The target is the tRNA(Arg) A34 adenosine deaminase TadA from Rugamonas.

Target sequence: MHQQNTPASAALSTVELALLREAIELSAQARRDGRHPFAALVANELGEVVARAGNNSMPPQGDPTQHAELVAAARAAKLLTPEQLAKCTLYTSAEPCCMCSGAIYWTNIGRVVYALSEHSLLGLTGAHPENPTFSLPCREVFARGQHQVEVLGPMLEAEAAQPHAGFW

Starting minibinder sequence: QLPYSPAELERSREATKETLSALMAKQDELTRIENGPHPGSPRQRRAVAAQQAKVNEARDIYENKAQLYIAMRRANERAAQ

The two are predicted to dock like this:
């Protein structure tokens, strides 16, 4: 049996890993602020953060569409052109749902890196009524598009799970 | 031996960060105007258009600085090969 030569996984650089860890820490901050423990950020190709968001899906301050990825992508799109966004990466503490995948696609953000998989998240949330997961993978959503979105993840799942411990 | 010194790269990186900060501040001001009183009035529409122009200009300045920094870094990387 010869060694199978897998493509170099799209391994994250030290800077990219730090950005994903920042998204995880922002998810912990969202929990400390009394919100669901999800967060995302958008960074340009220099690794500089252009937008940050925690989940804001609960009333009265927010609404159910204000997932972290959606809000972060929307903020970045007010700042940058689609051509600039195509060179940006969205880092998120959890795999984007189909709604957020659509937001990432329509803002033209070229790349998504996520930590906690939706499958692992479902194991933490169970049937919790505040998080009825959709179970439509972001890769399936992006595969239907007319332009490509690169997806990396899951990774750092143990770290990404910590803000959810005892939350659901 | 390298086309750009560490000090030159750092100045370019800092200049780019400054233009990004300026762009973000101008976008924040646009948001403030959009959320102000009398939405949709001719006066507000003119203020929004004027501030949008400032945002667009800041965005171009940011992009130019970012591309310059990236080009400098790439030139050093090529020379180091």
């Amino acid at each position: 049996m010869h060694q199978q030569n897998t493509p170099a996984s799209a391994a994250l650089s030290t800077v990219e890993l730090a950005l994903l860890r920042e998204a995880i820490e922002l998810s912990a901050q969202a929990r400390r602020d009394g919100r669901h423990p999800f967060a995302a950020l958008v960074a340009n190709e220099l690794g500089e953060v252009v937008a940050r968001a925690g989940n804001n899906s609960m009333p009265p301050q927010g609404d159910p569409t204000q997932h972290a990825e959606l809000v972060a992508a929307a903020r970045a799109a007010k700042l940058l052109t689609p051509e600039q966004l195509a060179k940006c990466t969205l880092y998120t503490s959890a795999e984007p749902c189909c709604m957020c995948s659509g937001a990432i696609y329509w803002t033209n953000i070229g790349r998504v890196v996520y930590a906690l998989s939706e499958h692992s998240l479902l194991g933490l949330t169970g049937a919790h009524p505040e998080n009825p997961t959709f179970s439509l993978p972001c890769r399936e959503v992006f595969a239907r598009g007319q332009h490509q979105v690169e997806v990396l993840g899951p990774m750092l799942e143990a770290e990404a799970a910590q803000p959810h411990a005892g939350f659901w | 031996q390298l086309p750009y010194s560490p000090a030159e790269l750092e100045r370019s990186r800092e200049a780019t960060k400054e233009t990004l900060s300026a762009l973000m501040a101008k976008q924040d001001e646009l948001t403030r105007i959009e959320n102000g009183p009398h939405p949709g009035s001719p006066r507000q529409r003119r203020a929004v258009a004027a501030q949008q122009a400032k945002v667009n200009e800041a965005r171009d300045i940011y992009e130019n600085k970012a591309q310059l920094y990236i080009a400098m870094r790439r030139a050093n990387e090529r020379a180091a090969q």

All structures described here are computed models, and the effects on binding are estimates that have not been tested by experiment.

With R59M, in its second helix, the binder is predicted to hold the target far less tightly than the starting design does. The arginine hydrogen-bonds to the backbone of target L79 and rests against L80 and Q84, whereas the mutant cannot be placed reliably on the target. Methionine is also long but cannot donate that hydrogen bond, which suggests that the polar tip of arginine matters here. The starting design remains the running best.

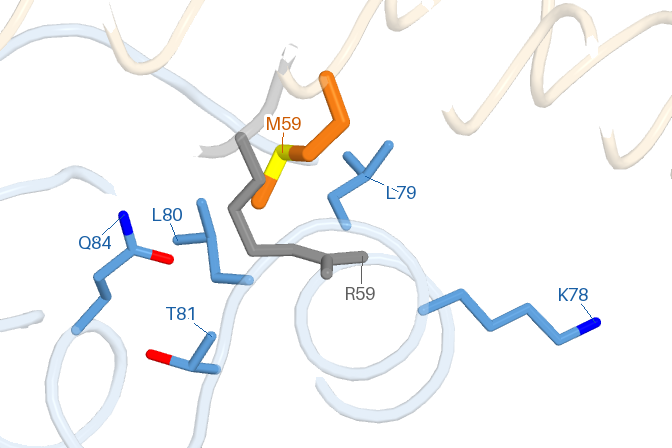
Binder mutation R59M near target K78, L79, L80, T81 and Q84, with the old side chain in gray, the new one in orange and target residues in blue. These views use one predicted model apiece and draw its polar contacts as dashes; only those that persist from model to model count as bonds in the text.

Computationally, the binder carrying T16V, in the first helix, compares favorably with the running best. Both side chains lie against L46, in a target loop. Valine replaces the hydroxyl of threonine with a methyl group at almost the same size, and is probably a better nonpolar partner for the leucine. T16V is carried forward.

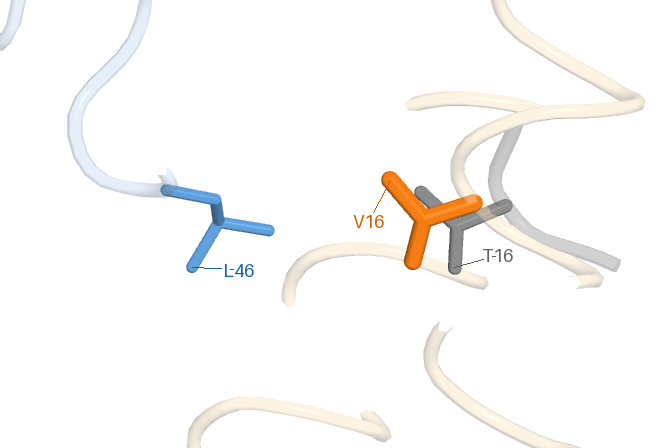
Binder mutation T16V beside target L46.

Relative to the running best, Q27R+A66K makes the predicted interaction stronger. In the binder's first helix, R27 lies against target K78 and L79, as the glutamine does. In the second, A66 only grazes target L46, while the longer lysine packs against both E45 and L46 and forms a salt bridge with E45. Meanwhile, binder V16 and K17 lose their packing against target L46 and E48, respectively. The new charge pair is a plausible source of the gain, but this mutant does not separate the two mutations. Both join T16V in the running best.

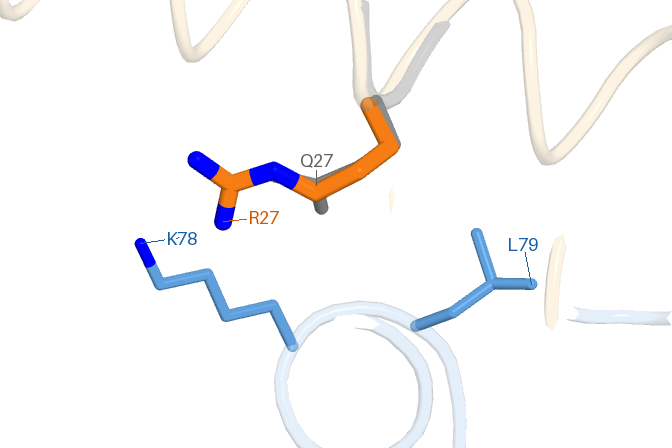
Binder mutation Q27R beside target K78 and L79.

The modelled complex with the E8Q+R27Q mutant is less tight than that of the running best. Both positions are in the binder's first helix. Position 8 has no lasting contact with the target in either form, and position 27 meets target K78 and L79 in both. The loss hints that R27 contributes, perhaps through its length or charge, although the contacts do not explain it and E8Q may share the responsibility. Neither mutation is kept.

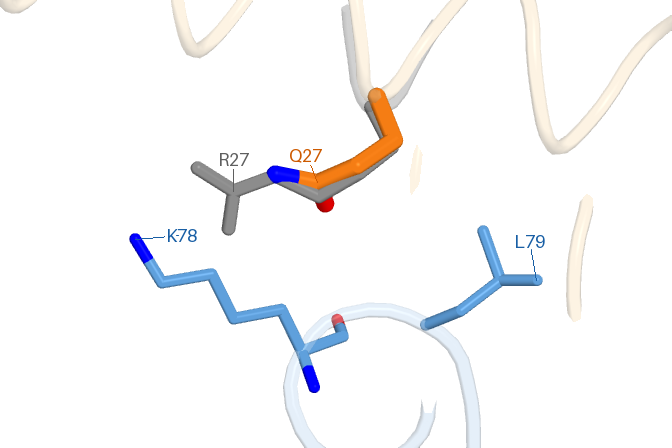
Binder mutation R27Q with target K78 and L79.

With I70R, in the second helix, the binder is expected to bind far less tightly. The isoleucine sits against target L46, and with arginine in its place no dependable binding arrangement emerges. A long, charged side chain seems a poor substitute in this hydrophobic contact, even with the target's acidic E45 nearby. I70 is retained.

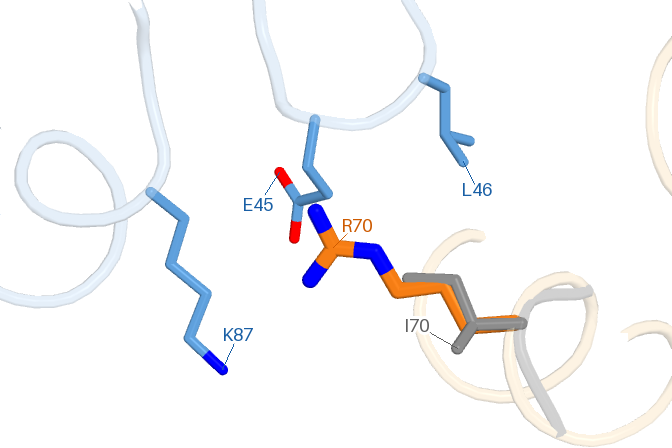
Binder mutation I70R, overlaid on the earlier design's pose, with target E45, L46 and K87.

In the computation, the binder carrying V48I binds comparably to the running best. Neither side chain at this second-helix position engages the target consistently, so one added carbon would be expected to matter little. The running best is unchanged.

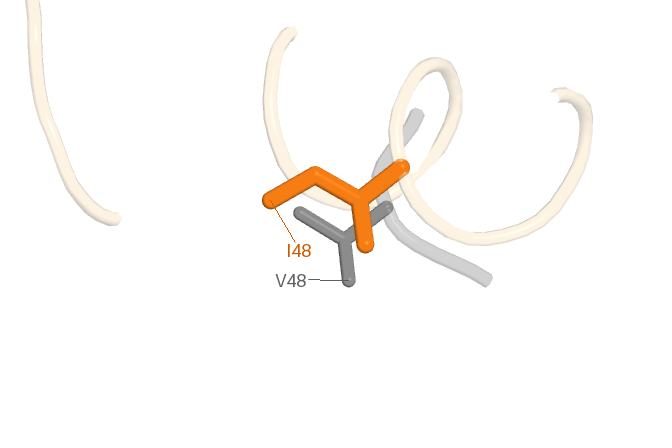
Binder mutation V48I, with no target residue close enough to be drawn.

R13N+I70L makes the predicted interaction much weaker than in the running best. Binder R13, in the first helix, hydrogen-bonds to the backbone of target L46 and forms a salt bridge with E48, while binder I70 meets L46 from the second helix. The mutant has no well-defined position on the target. Asparagine lacks the reach and charge of arginine, and leucine branches differently from isoleucine, so either mutation could loosen the hold on this loop. Both are discarded.

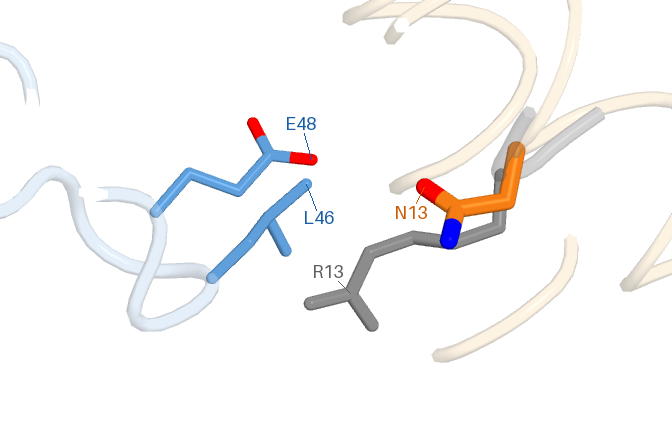
Binder mutation R13N, overlaid on the earlier design's pose, with target L46 and E48.

The complex with the Q67K mutant is computed to be about as tight as that of the running best. The glutamine, in the binder's second helix, only brushes target E45, and the lysine makes no persistent contact. A positive charge near an acidic residue thus does not guarantee a salt bridge. Q67K is not adopted.

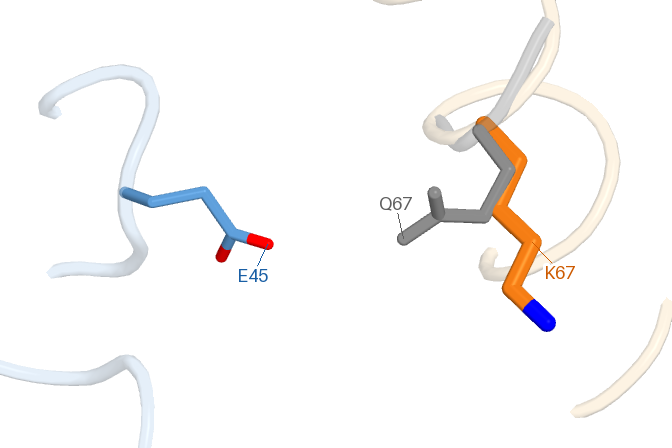
Binder mutation Q67K near target E45.

With V16W+R59I, the binder is predicted to bind far less tightly. In the running best, binder V16 lightly touches target L46 and E48, and binder R59 bonds to the backbone of target L79 while resting against Q84. The mutant's placement is uncertain. Isoleucine cannot make that hydrogen bond, echoing R59M, and the bulky tryptophan may also crowd the target loop. The pair is set aside.

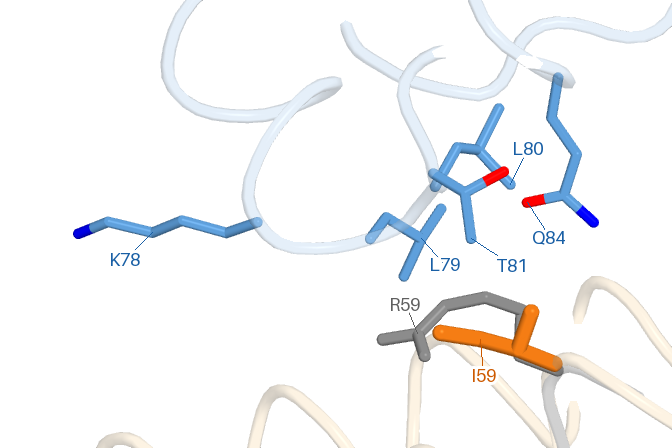
Binder mutation R59I, overlaid on the earlier design's pose, with target K78, L79, L80, T81 and Q84.

Computationally, the binder carrying V16R+Y62T compares very unfavorably with the running best. Y62, in the binder's second helix, hydrogen-bonds to target N44 and lies against L80, and threonine is probably too short to do both. Arginine at binder position 16 also brings bulk and charge to a glancing contact with target L46 and E48. No reliable complex emerges, the two effects cannot be separated, and neither mutation is kept.

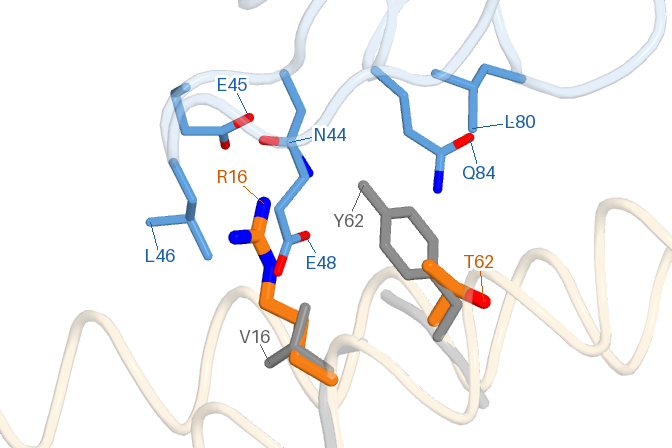
Binder mutations V16R+Y62T, overlaid on the earlier design's pose, with target N44, E45, L46, E48, L80 and Q84.

Relative to the running best, K66D makes the modelled interaction far weaker. This second-helix position gives up its salt bridge with target E45 and its packing against E45 and L46, pairing instead with target K87. Binder I70 also loses its contact with target L46. Binder V16, K17 and M24 gain packing against target L46, E48 and V50, respectively, but this does not compensate. A short acidic side chain probably repels E45 and covers L46 poorly, so binder K66 stays.

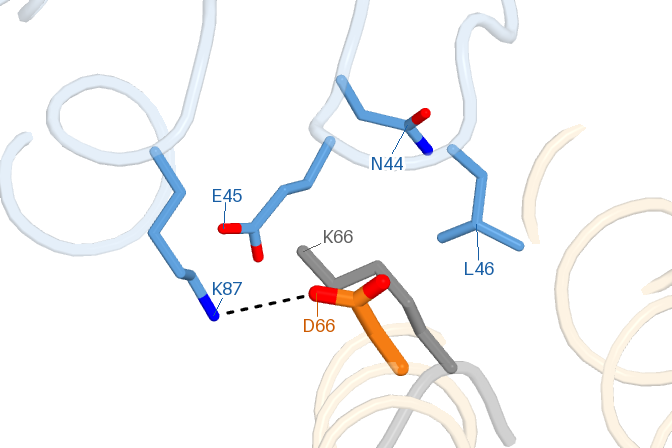
Binder mutation K66D with target N44, E45, L46 and K87.

The predicted complex with the R13V+K17N mutant is much less tight than that of the running best. Both mutations remove a positive charge from the binder's first helix near target E48, which forms a salt bridge with binder R13 and only skims binder K17. Valine also cannot reproduce the arginine's hydrogen bond to the backbone of target L46. The mutant finds no clear binding position and is dropped. The loss of R13 is the likelier cause, though it is not tested alone.

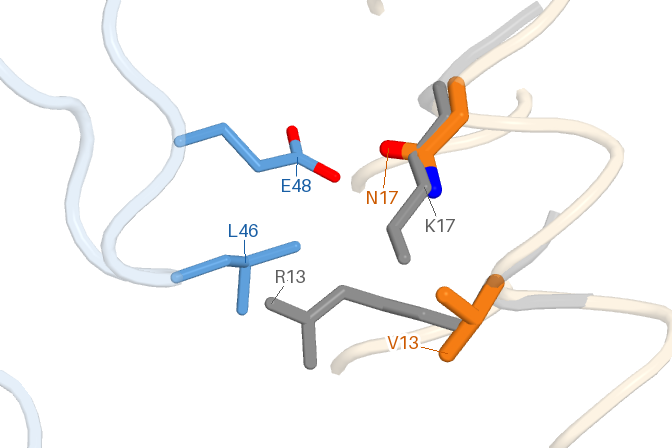
Binder mutations R13V+K17N, overlaid on the earlier design's pose, with target L46 and E48.

With L20V+E63K, the binder is expected to hold the target far less tightly. L20, in its first helix, packs against target E48 and V50, while E63, in its second, rests against target Q84 and hydrogen-bonds to it. The mutant cannot be positioned with any certainty. Valine may fall short of the surface that leucine reaches, and lysine reverses a charge while exchanging a hydrogen-bond acceptor for a donor. Either could account for the loss, and the running best stands.

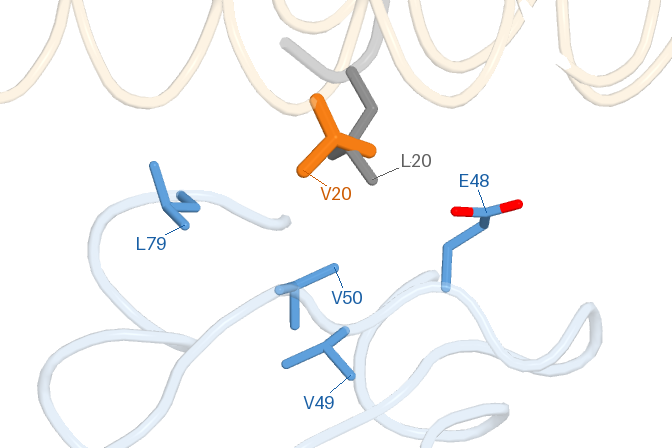
Binder mutation L20V with target E48, V49, V50 and L79.

In the computation, the binder carrying R13M+V16P binds much less favorably than the running best. Methionine can supply neither the salt bridge to target E48 nor the hydrogen bond to the L46 backbone. Binder V16 has only marginal contact with those residues, but proline lacks an amide hydrogen and may distort the first helix. With no trustworthy arrangement for the mutant, both explanations remain open, and the pair is rejected.

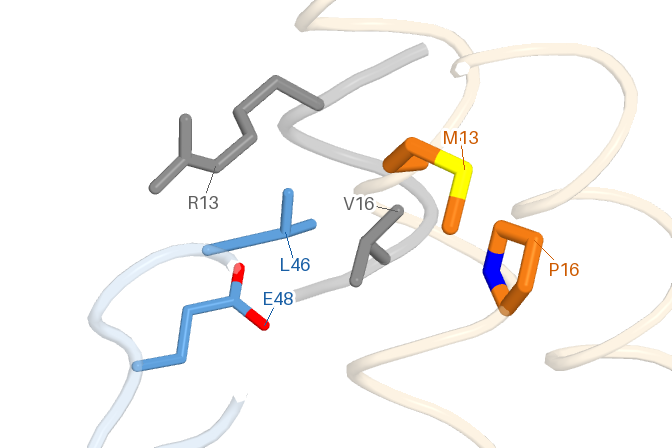
Binder mutations R13M+V16P, overlaid on the earlier design's pose, with target L46 and E48.

Y62Q+R73Q, both in the binder's second helix, makes the predicted interaction far weaker. Where the tyrosine engages target N44 and L80, the glutamine has no stable contact. Binder position 73 grazes target L46 in either form, and a new hydrogen bond from binder R27 to the backbone of target K78 does not offset the loss. The contacts point to the missing tyrosine, although the charge removed at position 73 may also matter. Neither mutation is carried forward.

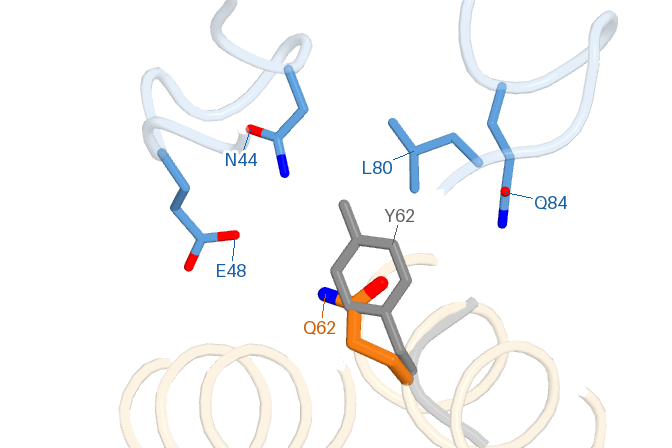
Binder mutation Y62Q with target N44, E48, L80 and Q84.

The best design overall carries T16V+Q27R+A66K. It is predicted to bind far better than the starting design, and its interface is modelled with confidence.

Final sequence: QLPYSPAELERSREAVKETLSALMAKRDELTRIENGPHPGSPRQRRAVAAQQAKVNEARDIYENKKQLYIAMRRANERAAQ

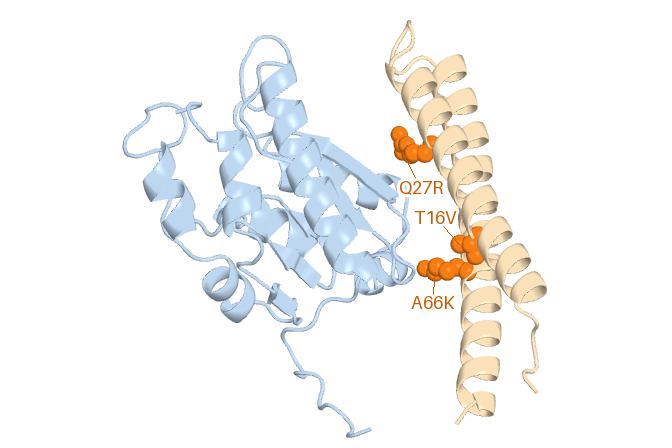
The whole final complex, with the target in pale blue, the binder in pale orange and the side chains that differ from the start as orange spheres.

The predictions favor a binder whose two helices span two neighboring patches of TadA. At the target stretch from N44 to V50, they favor nonpolar packing flanked by long, positive side chains. Binder Y69 and I70 cover target L46, binder L20 lies against target E48 and V50, and binder R13 and K66 pair with target E48 and E45, respectively. At binder position 16, a small nonpolar valine is preferred to threonine, although its final contact is light.

At the target stretch from K78 to Q84, the favored design sets the binder's hydrophobic L23 and M24 and its long R27 against target L79. Binder R59 donates a hydrogen bond to the backbone of that leucine, binder E63 accepts one from target Q84, and the aromatic binder Y62 links the patches through target L80 and N44.

The predictions argue most directly against removing the binder's hydrogen-bond donor at position 59, or placing an acid at 66 or an arginine at 70. Evidence from paired mutations, which is less certain, also discourages replacing binder R13, L20, R27, Y62 or E63, and introducing a bulky residue or proline at 16. Mutations at binder positions 48 and 67, away from the interface or on its fringe, bring no predicted gain.